# Side-chain edits at a nanobody interface with a YlxR family protein

The target is a YlxR family protein from Tomitella: MARFGTEARHRSGSSVAPVRTCVGCRGRGFRTDLLRVVSRPAQESKAGVSAPQDAVAASVVPDPRRRLPGRGAWIHPSWECVHAAERRRAFARALRVRGNPDTRPLAEYMAQIAPVRGGADGR

The starting binder is a 117-residue nanobody: QVQLQESGGGLVQPGGSLRLSCAASGFTFDIAAYRWYRQAPGEEREFVAFIIPSNGKTNYADSVKGRFTISRDNGKNTLYLQMNSLKPEDTAVYFCVAVLVSGPPSWGQGTQVTVSS

In silico complex, binder last:
């Protein structure tokens, strides 16, 4: 007999997939099915050049590799959930930022990965 | 609040080239990406290409890589699709699409491309 019977079960060996709430639809999902987003702090405007609505606002930045520092929020990578989060101002609340953060970085990411729905009648 | 109008479609022989244009107007600051889609008769719409205005990043469907090029005119809100080495299976109505930061995408009315001898 080896030096002792093993207590090799020092961990159950279980891997628990974390569950998160989508800030758009409020549905729960495994972290592997959700996109992490973080805030990027506002930058001061340069020399009088500004877009009216997004001047000085913080940004919502996608973090698909989960490497960016700071407080994160989780969202289904679907337009339905992104727009719901915008309508409810959920990004500001979840990321603890003031005002209405700029979601352009998230929209640009979504535009690369998600199908586009909606109908032109093709004529 | 974005309007799109395609042009440049037509009849072309196999192996030929065609350049589509898409003029965007209205609140164009809200555009996060431009896309081209196409729809052949009796088929679902198919993604063709996208371009991200802020950084110029592009991507293409595998079926058109190396033959089609999406681009924009700096300073003008005009999107292009250069189509080279055209094949009969490229026959479709081509749609310009603006993916918006805020709200549903805007679609153009489409322009017909027919590749036939």
């Amino acid at each position: 007999m080896a030096r002792f019977g093993t207590e090799a079960r020092h961990r159950s060996g279980s891997s628990v997939a974390p569950v998160r709430t989508c800030v758009g639809c409020r549905g729960r999902g495994f972290r592997t099915d959700l996109l992490r987003v973080v805030s990027r702090p506002a930058q001061e405007s340069k020399a009088g050049v500004s877009a009216p609505q997004d001047a000085v606002a913080a940004s919502v930045v996608p973090d698909p590799r989960r490497r960016l520092p700071g407080r994160g929020a989780w969202i289904h990578p679907s337009w339905e959930c992104v727009h719901a989060a915008e309508r409810r101002r959920a990004f500001a609340r979840a990321l603890r930022v003031r005002g209405n953060p700029d979601t352009r970085p998230l929209a640009e990411y979504m535009a690369q990965i998600a199908p586009v729905r909606g109908g032109a009648d093709g004529r | 609040q974005v309007q799109l109008q395609e042009s440049g479609g037509g009849l072309v022989q196999p192996g030929g080239s065609l350049r589509l244009s898409c003029a965007a107007s209205g609140f164009t600051f809200d555009i996060a990406a431009y896309r081209w889609y196409r729809q052949a008769p009796g088929e679902e719409r198919e993604f063709v290409a996208f371009i991200i205005p802020s950084n110029g990043k592009t991507n293409y469907a595998d079926s058109v890589k190396g033959r089609f090029t999406i681009s924009r005119d700096n300073g003008k809100n005009t999107l292009y699709l250069q189509m080279n080495s055209l094949k009969p299976e490229d026959t479709a109505v081509y749609f310009c699409v603006a993916v918006l930061v805020s709200g549903p995408p805007s679609w153009g009315q489409g322009t017909q491309v027919t590749v036939s001898s």

Numbering runs sequentially along each chain and follows no antibody scheme. The site comprises two helical stretches of the target, one bearing Trp79, His83 and Glu86, the other Arg104, Ala107, Glu108, Ala111 and Gln112, followed by a loop through Val116 and Gly118. The binder's CDR loops meet the helices, while its framework residues Tyr37, Arg45 and Trp107 hold the target loop.

None of these binders has been made or assayed, and all structures and outcomes are computed. Each step edits the best binder so far, called the reference.

## 1. R35H

Arg35 in CDR1 hydrogen-bonds to the target backbone at Ala111 and Ala114 and lies against target Val116. With histidine, predicted affinity rises, and the variant becomes the reference. His35 keeps the Ala111 bond and Val116 contact but loses the Ala114 bond. A compact ring may fit here with less loss of freedom than a long, charged chain.

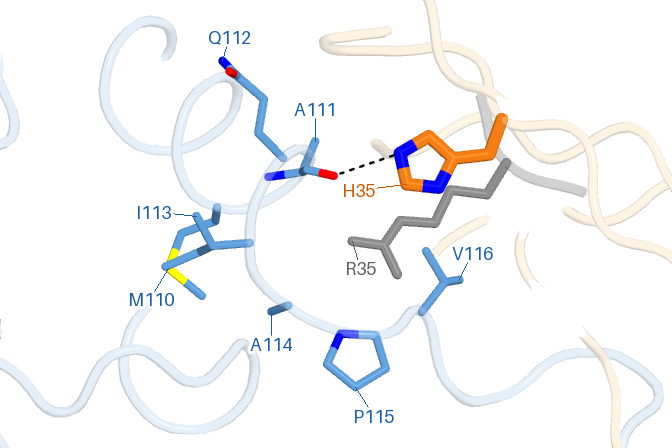
R35H beside target Ala111, Ala114 and Val116, with the old side chain gray, the new one orange and target residues blue. Here and below, any dashes link polar atoms that lie close in one sampled model; the text goes by what most predictions agree on, which may be fewer bonds.

## 2. V99I, S102K and G103F

In CDR3, Val99 contacts target Trp79 and Ala111, Ser102 grazes target His83 and Glu86, and the Gly103 backbone hydrogen-bonds to that histidine. The variant scores below the reference. Ile99 adds target Val116 and Lys102 forms a salt bridge with Glu86, but among other shifts, CDR1 loses its backbone bonds to target Arg104. That loss may outweigh the gains.

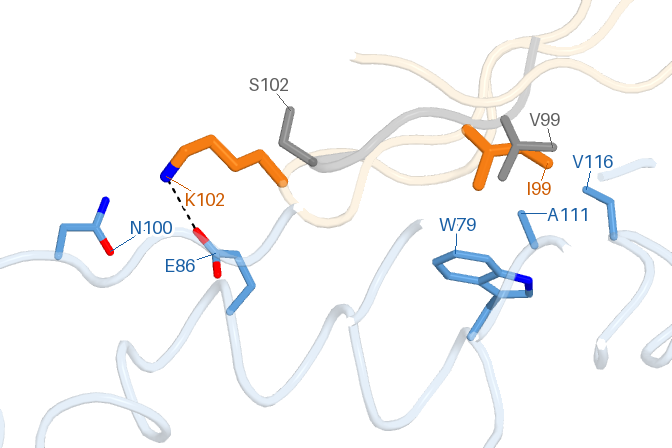
V99I and S102K with target Trp79, Glu86, Ala111 and Val116.

## 3. G103F

Binder Gly103, bonded through its backbone to target His83, now changes alone. Predicted affinity stays about level, and the reference stands. Phe103 only brushes His83 and the bond disappears, so the ring apparently finds little to grip in this setting.

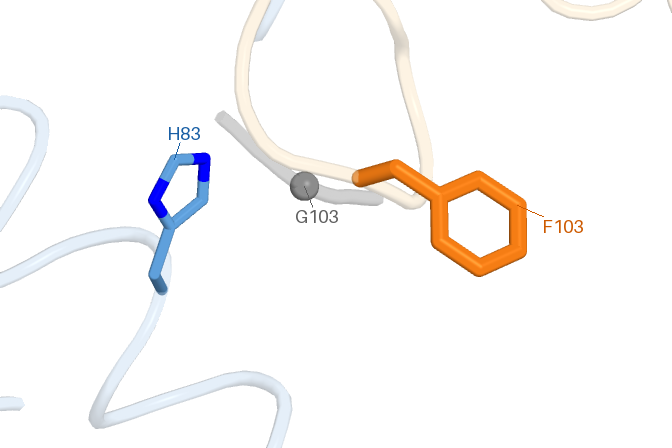
G103F beside target His83.

## 4. K57N and P104S

Lys57 in CDR2 rests on target Gln112 and hydrogen-bonds to it, while Pro104 in CDR3 skims target His83. Computed binding goes down sharply, and the binder cannot be placed reliably. Either the shorter reach of asparagine or a loosened CDR3 could be responsible.

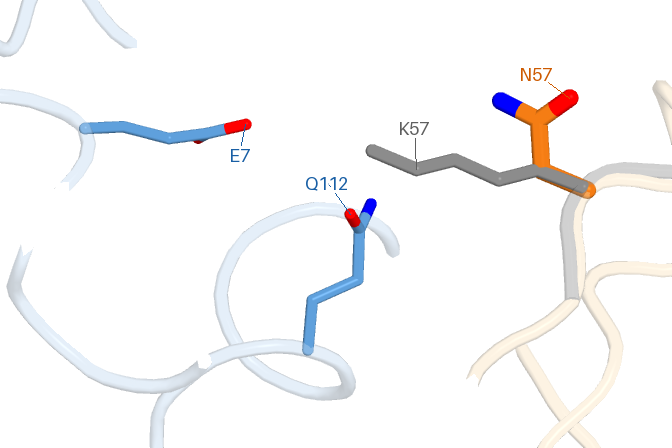
K57N, overlaid on the reference pose, with target Glu7 and Gln112.

## 5. N59L, L100F and S102N

Asn59 in CDR2 has no stable target contact. In CDR3, Leu100 lightly meets target Trp79 and His83, and Ser102 target His83 and Glu86. The variant is far inferior by the score. It docks differently, with Leu59 on target Ala107 and Glu108, Phe100 grazing target Glu80, and Asn102 unengaged. New hydrophobic surface may encourage this poorer arrangement.

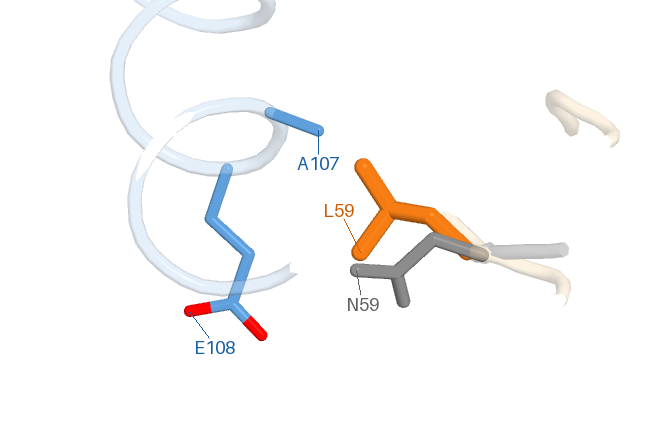
N59L with target Ala107 and Glu108, the earlier binder overlaid on the variant's pose.

## 6. D30G and A32G

In CDR1, Asp30 brushes target Arg104, and Ala32 sits against target Ala107 and Glu108. Predicted affinity falls steeply, and no dependable pose emerges. The glycines remove a packing methyl group and a negative charge, and may leave the loop too flexible.

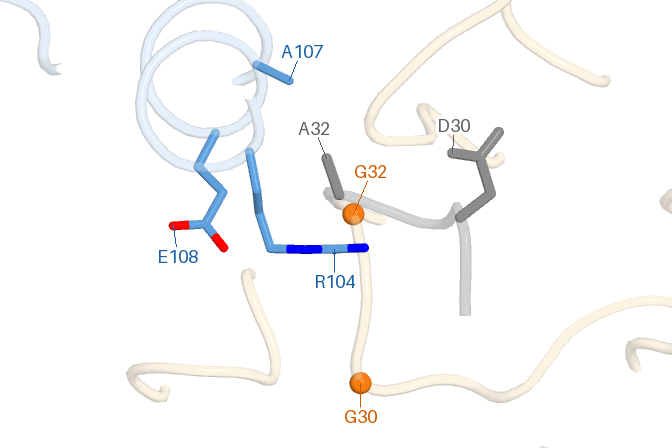
D30G and A32G, overlaid on the reference pose, with target Arg104, Ala107 and Glu108.

## 7. F29E and A32N

The backbone of binder Phe29 bonds to target Arg104, near where binder Ala32 meets the same helix. This pair scores far below the reference and leaves the docking uncertain. Together with step 6, it suggests that position 32 needs a small side chain, although neither step isolates it.

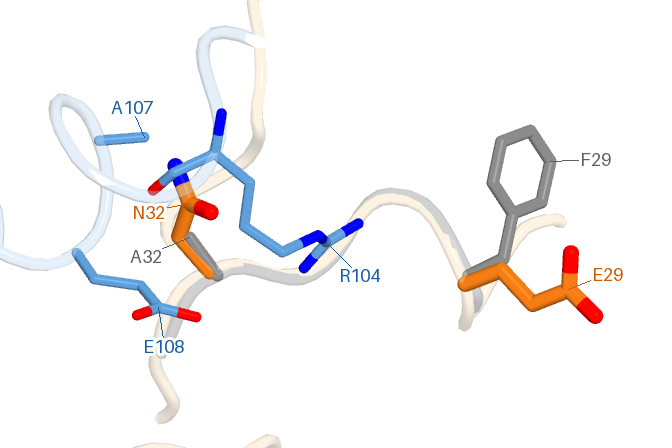
F29E and A32N, overlaid on the reference pose, with target Arg104, Ala107 and Glu108.

## 8. I52Y and V101I

Ile52 in CDR2 lies against target Glu108 and Gln112, and Val101 in CDR3 against target Arg104 and Ala107. Computed binding goes down a long way. The binder shifts, leaving Tyr52 just reaching target Tyr109 and Ile101 without a steady partner. Binder His35 and Lys57 also lose their hydrogen bonds to the target. Added bulk at either position probably displaces the binder from the helix.

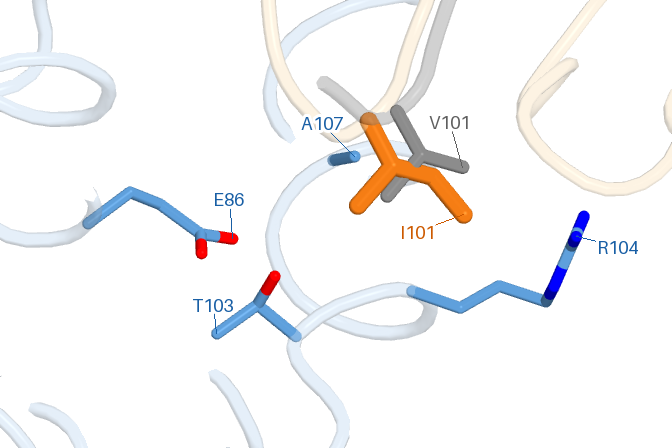
V101I with target Thr103, Arg104 and Ala107.

## 9. N59D and V97L

Binder Asn59 lacks a steady partner, and Val97 at the base of CDR3 only grazes target Val116. The result is a large fall in predicted affinity, with no reliable placement. These sparse contacts do not explain it.

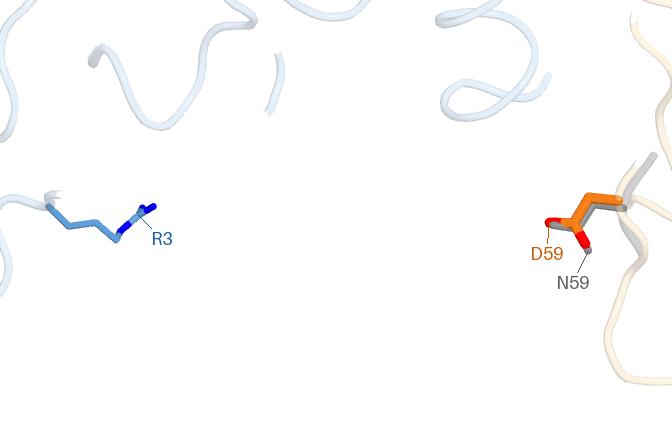
N59D with target Arg3.

## 10. P104Q

Binder Pro104 makes only marginal contact with target His83. Glutamine here scores far below the reference, and the pose becomes uncertain. Proline restricts the backbone, so in this version of CDR3 its contribution may be to loop shape.

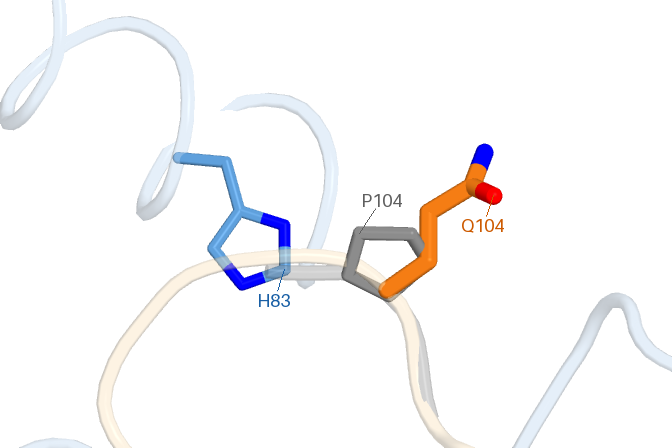
P104Q, overlaid on the reference pose, beside target His83.

## 11. F29W, F50A and V101Q

Binder Phe29 bonds through its backbone to target Arg104, Phe50 in CDR2 covers target Gln112, and binder Val101 contacts target Arg104 and Ala107. By the score the variant is greatly inferior, and it has no well-defined pose. Lost nonpolar packing at positions 50 and 101 is plausible, but the edits cannot be separated.

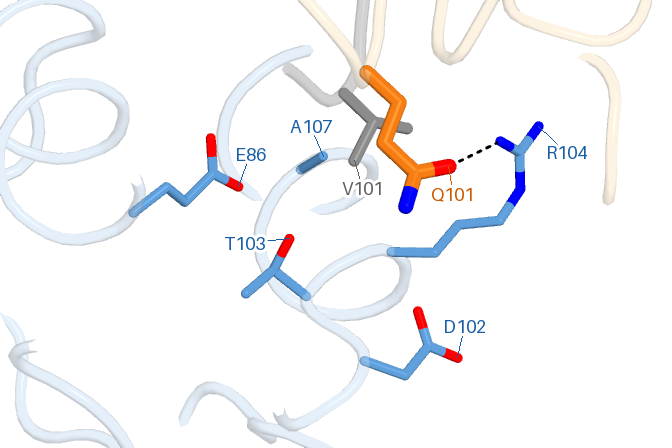
V101Q with target Thr103, Arg104 and Ala107.

## 12. P105T

Pro105 in CDR3 presses against target Val116, alongside binder Tyr37 and Trp107. Predicted affinity falls heavily, and the complex is no longer modelled with confidence. Threonine probably replaces neither the ring's nonpolar surface nor its backbone restraint.

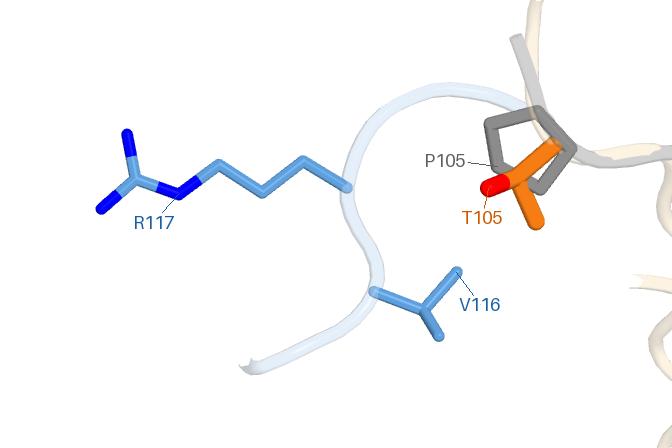
P105T, overlaid on the reference pose, with target Val116 and Arg117.

## 13. F50S

The ring of binder Phe50 rests on target Gln112. With serine, computed binding goes down. Ser50 makes no lasting contact, presumably because it is too short to reach the glutamine.

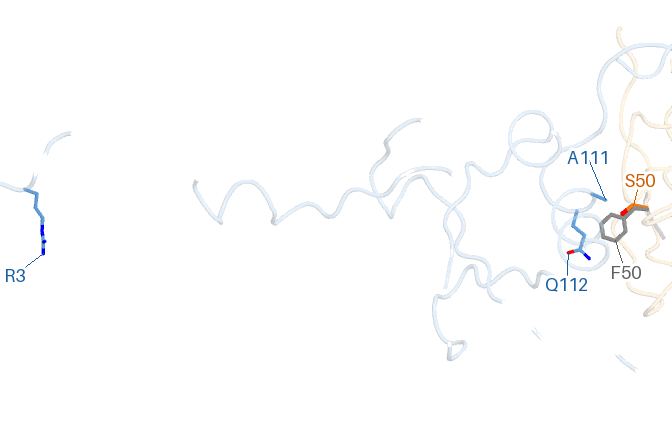
F50S with target Ala111 and Gln112.

## 14. F29G and S102K

Binder Phe29 holds target Arg104 through its backbone, while binder Ser102 skims target His83 and Glu86. The variant scores above the reference and replaces it. Gly29 preserves the backbone bond, which needs no ring, and Lys102 lies against Glu86. Lysine's length and positive charge plausibly suit that acid, but it also appears in the unsuccessful step 2, and F29G may share the credit.

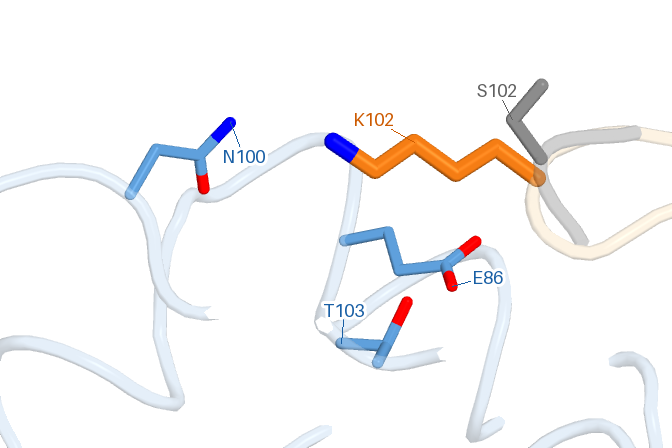
S102K with target Glu86, Asn100 and Thr103.

## 15. F50L

Binder Phe50, against target Gln112, now becomes leucine. Computed binding is essentially unchanged, so the reference is kept. Leu50 maintains the contact that serine loses, suggesting that nonpolar reach matters more than aromaticity.

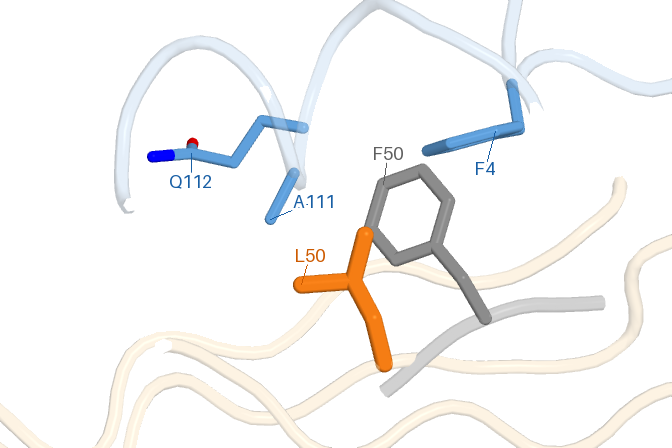
F50L with target Phe4, Ala111 and Gln112.

## 16. G29D and V101L

The backbone of binder Gly29 bonds to target Arg104, and binder Val101 touches both that arginine and target Ala107. Predicted affinity falls. Asp29 retains the bond, but Leu101 loses Ala107, even as binder His35 gains packing against target Val116. Leucine may fit the helix less well than valine, though aspartate could also contribute.

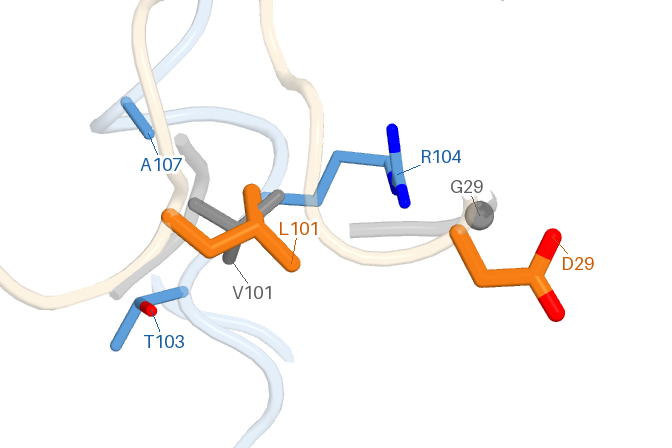
G29D and V101L with target Thr103, Arg104 and Ala107.

## 17. F50L, G103F and P104Q

Binder Phe50 contacts target Gln112. At target His83, binder Gly103 makes a backbone bond and binder Pro104 a glancing contact. The combination is superior by the score and becomes the reference.

Leu50 keeps Gln112, and Gln104 settles against His83. Phe103 now nestles among target Trp79, Val82, His83, Glu86, Phe91, Thr103, Leu106 and Ala107, a largely hydrophobic pocket. Binder Val101 gains a backbone bond to target Thr103, and binder Lys102 a salt bridge to Glu86, while binder Ala32 loses target Glu108.

In earlier references, F50L and G103F are each neutral and P104Q is very harmful. Removing the proline may let the loop seat the phenyl ring, a freedom that pays only when the ring is present. The edits from step 14 may also help.

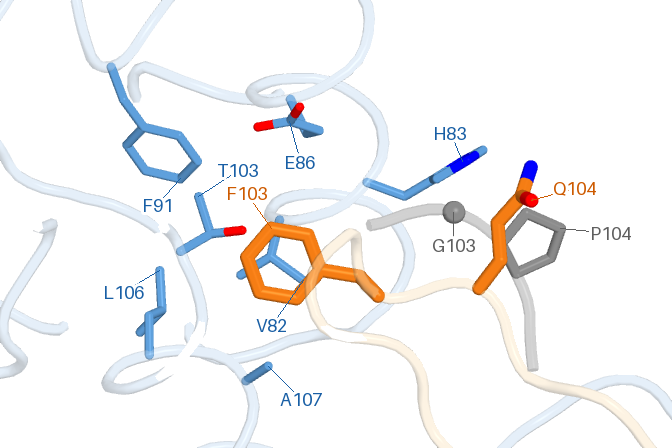
G103F and P104Q with target Val82, His83, Phe91 and Leu106, the earlier binder overlaid on the variant's pose.

## 18. V101W

Binder Val101 lies against target Arg104 and bonds through its backbone to target Thr103. Tryptophan scores far below the reference. Trp101 keeps both interactions, but binder Ile31 loses its backbone bond to Arg104. The large indole may disturb the arginine where CDR1 holds it.

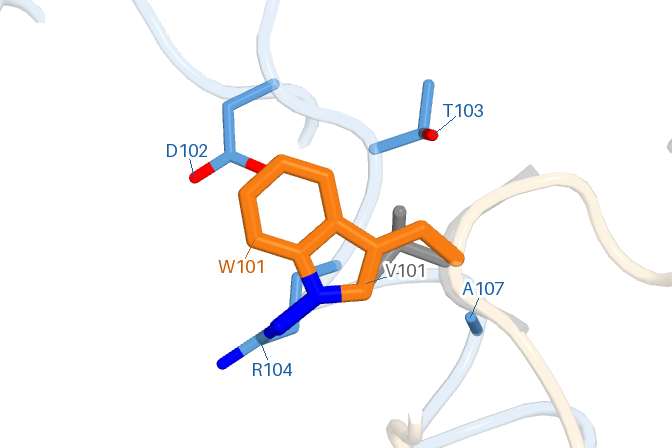
V101W with target Thr103, Arg104 and Ala107.

## The final design and what the target favors

The best design comes from step 17 and carries F29G, R35H, F50L, S102K, G103F and P104Q. It scores far above the start, with a confidently predicted interface.

Its sequence is: QVQLQESGGGLVQPGGSLRLSCAASGFTGDIAAYHWYRQAPGEEREFVALIIPSNGKTNYADSVKGRFTISRDNGKNTLYLQMNSLKPEDTAVYFCVAVLVKFQPSWGQGTQVTVSS

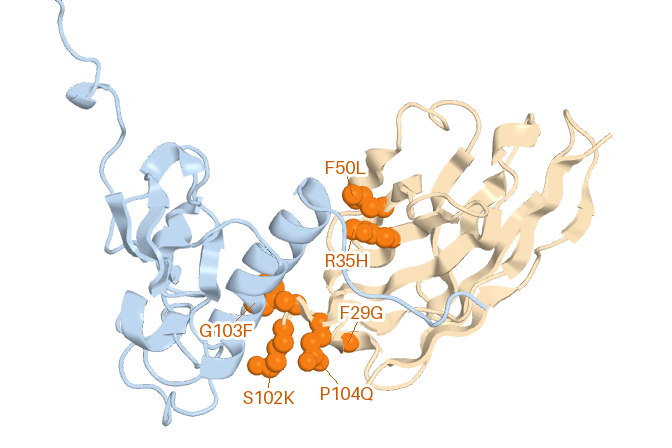
The final complex, with the target pale blue, the binder pale orange and side chains that differ from the start as orange spheres.

The predictions favor a binder that fills the pocket between the target's helices with phenylalanine at CDR3 position 103, flanked by Lys102 for target Glu86 and Gln104 for target His83. These residues appear to work as a set. Along the target helix from Arg104 to Gln112, the favored binder offers backbone bonds from positions 29 and 31, compact Ala32 and Val101, histidine at 35, and nonpolar reach from Ile52 and leucine or phenylalanine at 50. Binder Tyr37, Pro105 and Trp107 supply rings around target Val116.

The same predictions argue against extra bulk at binder position 101, a short side chain at 50, threonine in place of Pro105, and removing Pro104 without the accompanying CDR3 edits. They also disfavor new contacts that come at the cost of CDR1's backbone bonds to target Arg104.